The target was the type IV pilus biogenesis protein PilP, from Eubacteriales.

Target sequence: MTKRMKLLMLTLGVLAVGTSAYAAKGDAGSSNDPLVTKSYVDSQIASVSGGGSTAKLESKLAAQEEMISVLTQEINALKQQSSSSYTVVTVPQGSSIVGAQGTEIIVRSGNGLVLASQGGGLQDMTEGTDLLAGSEVPKYHLVIVPREDGRGILATKDLIVMVRGGYNIQ

Starting nanobody, numbered sequentially along the chain: QVQLQESGGGLVQAGGSLRLSCAASGSTISDSFAGWYRQAPGKQREFVAISYEDITSYAGSVKGRFTISRDNAKNTVYLQMNSLEPEDTAVYYCNVKNASSNYWGQGTQVTVSA

Computed backbone of the complex, before any changes:
């Protein structure tokens, strides 16, 4: 799967260098395809005809790699934005919600007990106390998962929680 | 190596009682959640009961009929099942877990005949 996606991305990134098999027809500008603009094609032809060199192709490759890096950075920033809001999660009775470091959990309904690690339990920011293993998580309190080491809340009745941050249901 | 061994299952008539045991070896249960889950044929595994220290919780369908208990000295958790009904027929699994570990037994069959 990922290797086939990587190969497809590479083949799409190899523009019509050499064979000219990707020749635009009709209204070249109408496609709004930045990889097949008439001016791009004309520039490539001029480079080859006027004694063009691999240096120009390498410069364009470097520019494409920089654009990919910038787009990757923007994708990562967007992923971080999406994790900045609370989502409503149901944890069935007998299951657990385990949080990433810094994940915020607010219990809206149900009952849950602290699933602690040897490093400790959860932090109740609303009351300013630590929640120890096996203690009940109070409703409507902002609770923080301080480390990603398996800590979370085990549901003893179906939980409805608001979560901000990474989590896994177990 | 941690192992959980369930016992005490079997065939019983409706209205009867059974006591399941789950003996743990290779780790202690004193600082862990210990509980029971069950799975009837063709159904998803469902929660039955769980304990942590003096805290217990039960599924609504078994509350008042089943009692979970533990004996930390014997490293064993029990499920006392009273007033059994045909709907309680399932494979019962012991579970012991904390943040670092999650162990399951192989299960014991409980069959309740009408």
């Amino acid at each position: 799967m990922t290797k086939r996606m990587k190969l497809l991305m590479l083949t799409l990134g190899v523009l019509a260098v050499g064979t000219s098999a990707y020749a635009a027809k009709g209204d070249a500008g109408s496609s709004n395809d930045p990889l097949v603009t008439k001016s791009y094609v004309d520039s490539q032809i001029a480079s080859v005809s006027g004694g063009g060199s691999t240096a120009k192709l390498e410069s364009k490759l470097a520019a494409q790699e920089e654009m990919i890096s910038v787009l990757t950075q923007e994708i990562n920033a967007l992923k971080q934005q999406s994790s900045s809001s609370y989502t409503v999660v149901t944890v069935p009775q007998g299951s657990s919600i385990v949080g990433a470091q810094g994940t915020e959990i607010i219990v809206r309904s149900g009952n849950g007990l602290v699933l602690a690690s040897q490093g400790g339990g959860l932090q109740d920011m609303t009351e300013g106390t630590d929640l120890l293993a096996g203690s009940e998580v109070p409703k409507y309190h902002l609770v923080i998962v301080p480390r990603e080491d398996g800590r979370g809340i085990l549901a003893t009745k179906d939980l409805i929680v608001m979560v901000r941050g990474g989590y896994n249901i177990q | 190596q941690v192992q959980l061994q369930e016992s005490g299952g079997g065939l019983v008539q409706a209205g009867g009682s059974l006591r399941l045991s789950c003996a743990a070896s290779g780790s202690t249960i004193s600082d862990s959640f210990a509980g029971w889950y069950r799975q009837a044929p063709g159904k998803q595994r469902e929660f039955v009961a769980i304990s942590y220290e003096d805290i217990t919780s039960y599924a609504g369908s078994v509350k008042g009929r089943f009692t979970i208990s533990r004996d930390n000295a014997k490293n064993t958790v029990y499920l006392q099942m009273n007033s059994l009904e045909p709907e309680d027929t399932a494979v019962y699994y012991c579970n012991v877990k904390n943040a670092s570990s999650n162990y399951w037994g192989q299960g014991t069959q409980v069959t309740v005949s009408a």

All structures and binding effects described here were predicted by computer, and none was measured in a laboratory.

The first step made two changes in the nanobody's CDR3, K97Q/A99F. K97 had hydrogen-bonded to target S96 and rested against L154, while A99 had formed a backbone-to-backbone hydrogen bond with target A116 and lain against S117 and G150. Predicted affinity decreased sharply. Q97 only grazed the target, and F99 met target S117 and Q118 but lacked the backbone bond. The bulky ring may have displaced the loop, or glutamine may have been too short to replace lysine; the pair did not separate these effects.

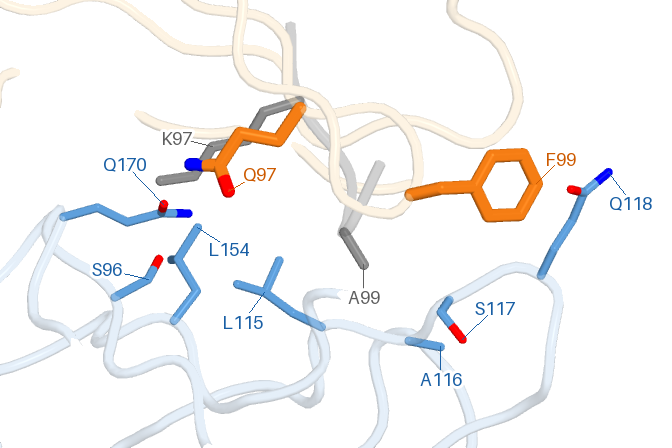
K97Q/A99F near target S96, A116, S117, Q118 and L154, with old side chains in gray, new ones in orange and target residues in blue. Only one of the repeated predictions is pictured each time, with dashes for its possible hydrogen bonds; some don't hold up in repeat predictions, and the text doesn't count them.

The next step applied F33S/A59I to the starting design. F33, in CDR1, had covered a hydrophobic patch formed by target L113, V114, L115 and L154, whereas A59, in CDR2, had only brushed target Q93. There was a large decrease in predicted affinity. The variant could not be placed reliably on the target, so its contacts were unknown. Loss of the aromatic ring was the likelier cause, although A59I may have contributed.

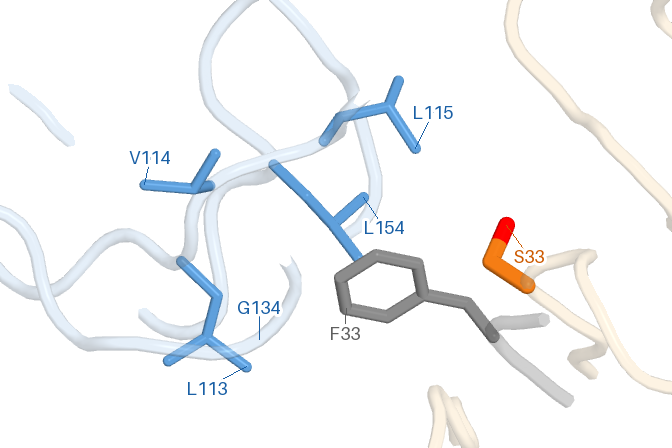
F33S beside target L113, V114, L115 and L154.

K97R was then tried alone, exchanging one long, positive side chain for another where the binder touched target S96 and L154. Predicted affinity was essentially unchanged. Arginine reproduced both the hydrogen bond and the packing, which suggested that the two residues could do the same job. Lysine was retained.

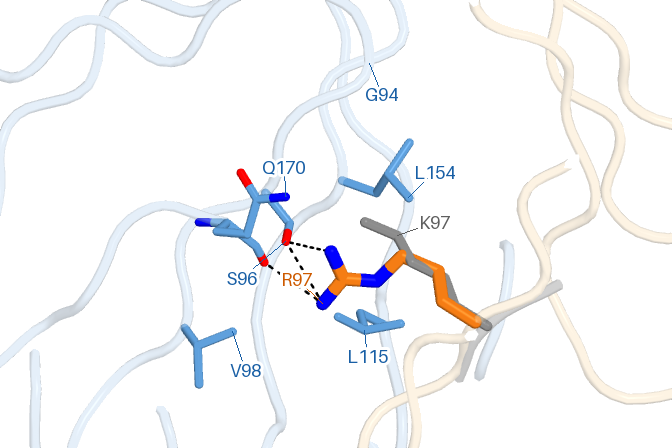
K97R with target S96, L115, L154 and Q170.

F33L put an aliphatic side chain in place of the ring that lay on target L113, V114, L115 and L154. Predicted affinity decreased steeply, and no dependable model of the complex emerged. Since this change stood alone, it suggested that hydrophobicity was not enough at position 33. The patch probably needed the size or flat face of phenylalanine.

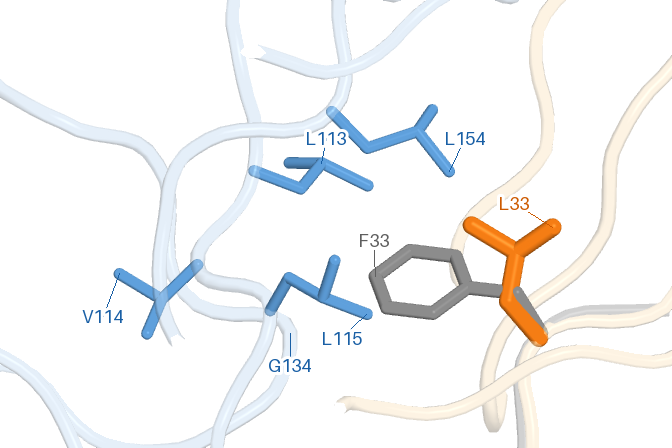
F33L, laid onto the earlier design's pose, near target L113, V114, L115 and L154.

In F33S/Y58F, removal of the same ring from the hydrophobic patch was paired with removal of a hydroxyl in CDR2, where the backbone of Y58 had hydrogen-bonded to target Q93. The pair greatly decreased predicted affinity. F58 kept the bond, as expected for a backbone contact, but S33 scarcely reached target L154. Binder Y52 shifted toward the vacated patch, and K97 and A99 lost their hydrogen bonds to the target. F33 therefore seemed to help position the wider interface, though Y58F was never tested separately.

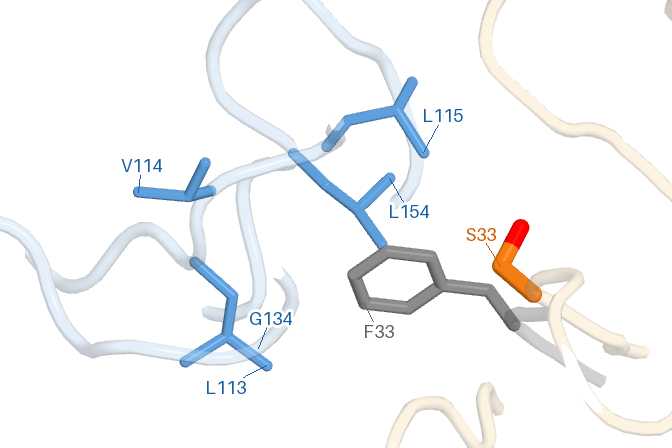
F33S with target L113, V114, L115, G134 and L154.

The following step, Y52L, replaced a CDR2 tyrosine that had rested on target loop residues A133 and G134. Predicted affinity decreased, leaving the starting sequence as the best design so far. Leucine made only glancing contact with the two residues. Alanine and glycine leave the backbone exposed, and a broad ring probably covered such a surface better than a branched side chain.

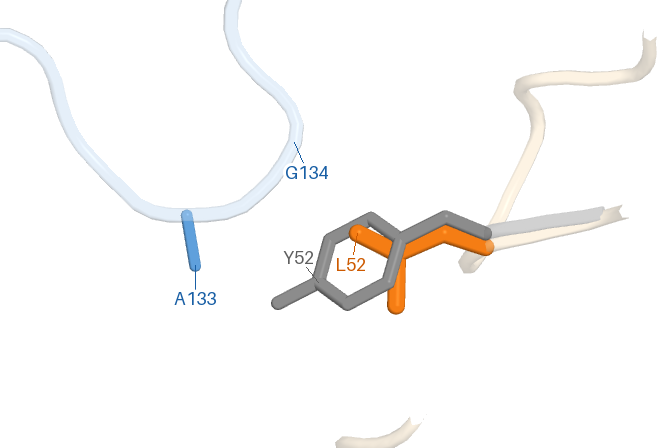
Y52L next to target A133 and G134.

S100E lengthened a CDR3 residue that had made no consistent contact with the target and gave it a negative charge. Predicted affinity increased, and the change was carried forward. E100 lay against target S117 and hydrogen-bonded to the backbone of Q118, while binder K97 switched its hydrogen bond from target S96 to Q170. Glutamate apparently spanned a gap that serine could not.

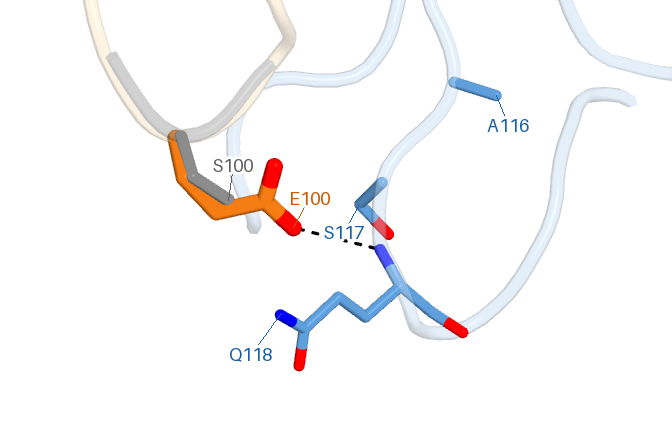
S100E alongside target A116, S117 and Q118.

On this new background, Y52N substituted a small polar amide for the ring that touched target A133 and G134. The result was a decrease in predicted affinity. N52 merely skimmed target L113 and G134. In addition, binder F33 lost contact with target V114, and binder K97 lost its bond to target Q170. Like leucine, asparagine seemed unable to supply the surface of the ring.

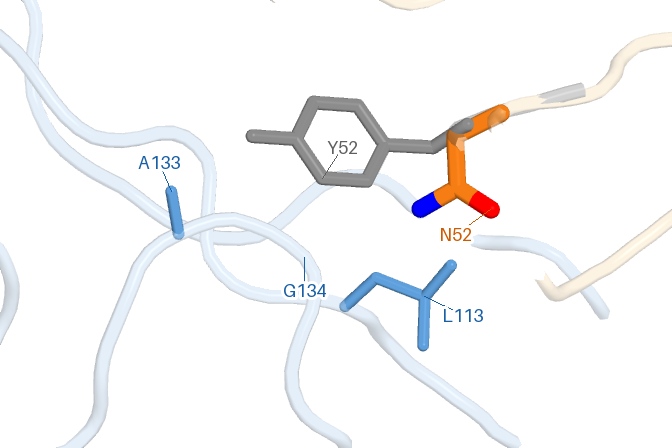
Y52N near target L113, A133 and G134.

Y52F removed only the hydroxyl from the tyrosine lying on target A133 and G134. Predicted affinity stayed about level, and tyrosine was kept. F52 preserved both contacts, while the hydrogen bond from binder K97 moved back from target Q170 to S96. Taken with the leucine and asparagine variants, this implied that the ring mattered at position 52 and the hydroxyl was dispensable.

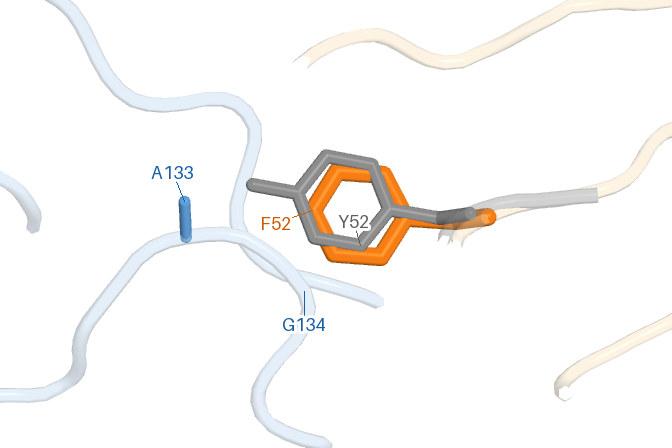
Y52F beside target A133 and G134.

Next came S57E/N98R. In CDR2, S57 had touched target T156 and hydrogen-bonded to its backbone; in CDR3, N98 had made only faint contact with target L115. Together the changes increased predicted affinity, and both joined S100E in the best design so far. E57 still touched T156 but lacked the hydrogen bond, R98 lightly brushed target L115, A116 and Q118, and binder A99 gained contact with target R151. These contacts did not clearly explain the gain. Attraction between E57 and nearby target K157 was one possibility and a better-seated CDR3 another, but neither change could be credited alone.

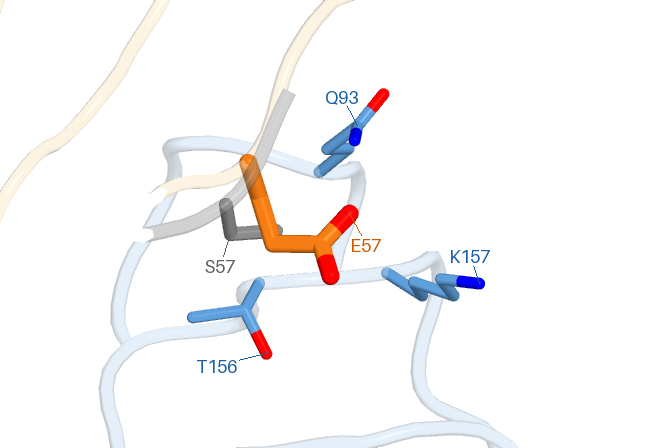
S57E with target Q93, T156 and K157.

E100S then restored the original serine where glutamate had contacted target S117 and bonded to the backbone of Q118. Predicted affinity decreased, so E100 stayed. Serine lost both interactions and only grazed target D149 and G150. Binder F33 also lost contact with target V114, as did binder A99 with target R151. The reversal supported the idea that the reach of glutamate was useful in this background too.

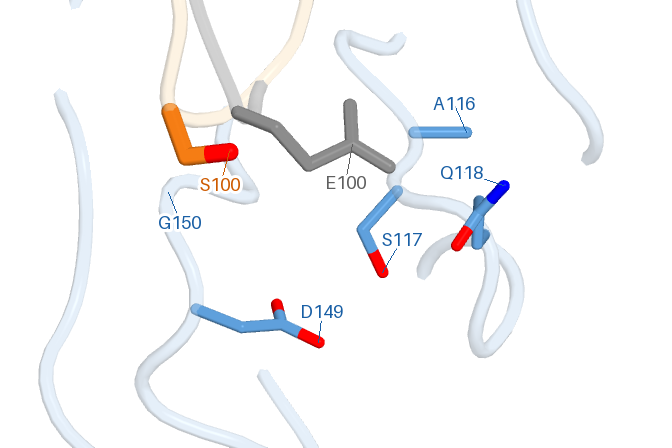
E100S among target S117, Q118, D149 and G150.

Y52L was revisited in the design carrying S57E/N98R/S100E, where the tyrosine still lay across target A133 and G134. This step decreased predicted affinity. Leucine held on to A133 but not G134, and a new contact between binder K97 and target L154 evidently did not compensate. The apparent preference for a ring had survived the changes elsewhere.

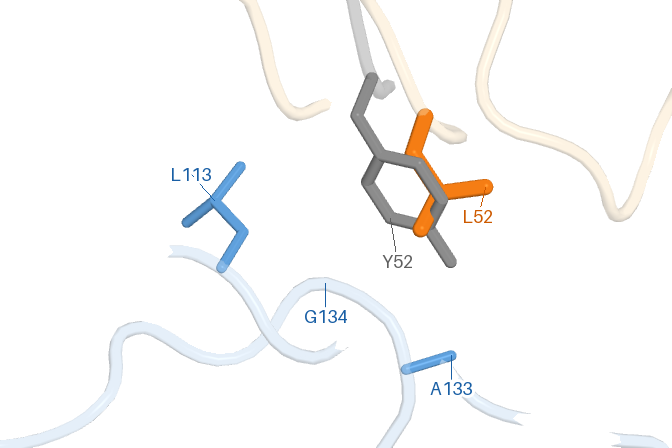
Y52L with target L113, A133 and G134.

K97R was also tried on the best design so far, in which the lysine leaned against target L115. No appreciable change in predicted affinity followed, and lysine remained. Arginine hydrogen-bonded to target S96 and touched L154, probably trading one set of contacts for another of similar worth.

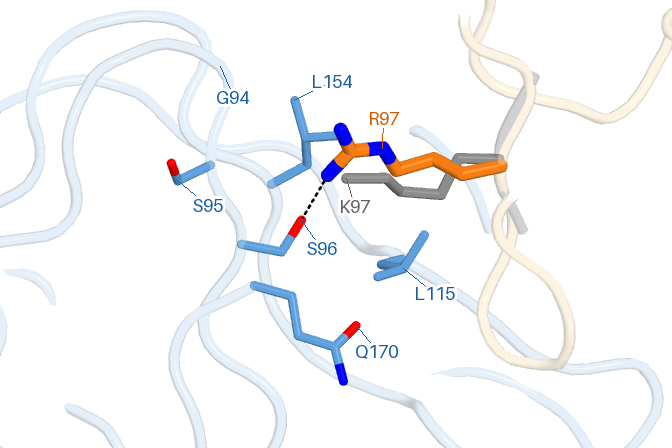
K97R near target S96, L115, L154 and Q170.

I55F introduced an aromatic ring at a CDR2 position where isoleucine had contacted target L113. Predicted affinity increased, and the change was adopted. F55 maintained the L113 contact and extended to target T156, so the larger side chain probably buried more surface at the edge of the hydrophobic patch.

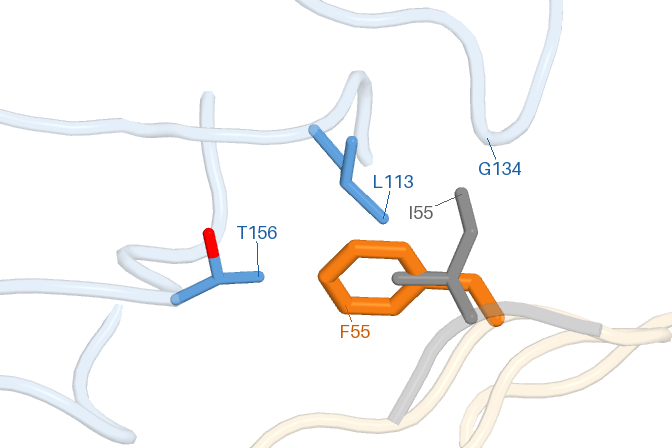
I55F beside target L113, G134 and T156.

F55Y added a hydroxyl to the ring that now spanned target L113 and T156. Predicted affinity held roughly steady, and phenylalanine was retained. Y55 kept both contacts and formed a hydrogen bond to T156. That bond may only have repaid the cost of taking the hydroxyl away from water.

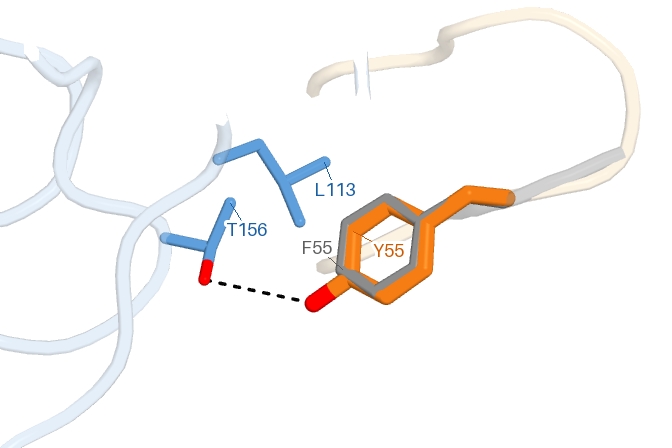
F55Y next to target L113 and T156.

The best design overall carried I55F/S57E/N98R/S100E. Its predicted affinity was far higher than that of the starting nanobody, and its interface was modelled with confidence.

Final sequence: QVQLQESGGGLVQAGGSLRLSCAASGSTISDSFAGWYRQAPGKQREFVAISYEDFTEYAGSVKGRFTISRDNAKNTVYLQMNSLEPEDTAVYYCNVKRAESNYWGQGTQVTVSA

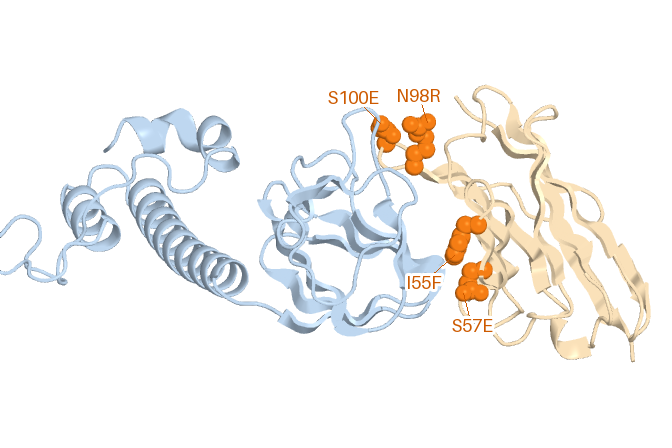
The whole final complex, with the target in pale blue, the binder in pale orange and the side chains of I55F/S57E/N98R/S100E as orange spheres.

The predictions favored a binder with three aromatic side chains on and around the target's hydrophobic patch. Phenylalanine at position 33 covered target L113, V114, L115 and L154. Either tyrosine or phenylalanine served at position 52, against target A133 and G134, and at position 55, against target L113 and T156. Binder I50 also touched target L154, framework residues Y37 and F47 met target G94, and the backbone of binder Y58 bonded to target Q93, although the need for these contacts was not tested.

Around this core, the predictions favored long, charged side chains. Lysine or arginine suited binder position 97, near target S96, and glutamate at position 100 reached target S117 and the Q118 backbone. Binder E57 and R98 were favored as a pair. In the final model E57 formed a salt bridge with target K157, which also lay close to the like charge of binder K63. The small A99 kept its backbone bond to target A116.

The changes to avoid, according to the predictions, were replacing the ring at binder position 33 or 52 with a smaller side chain, shortening E100 to serine, and combining glutamine at 97 with phenylalanine at 99. Adding or removing a hydroxyl on the rings at 52 and 55 made little difference to predicted affinity, which suggested that this part of PilP chiefly rewarded coverage by a broad, flat side chain.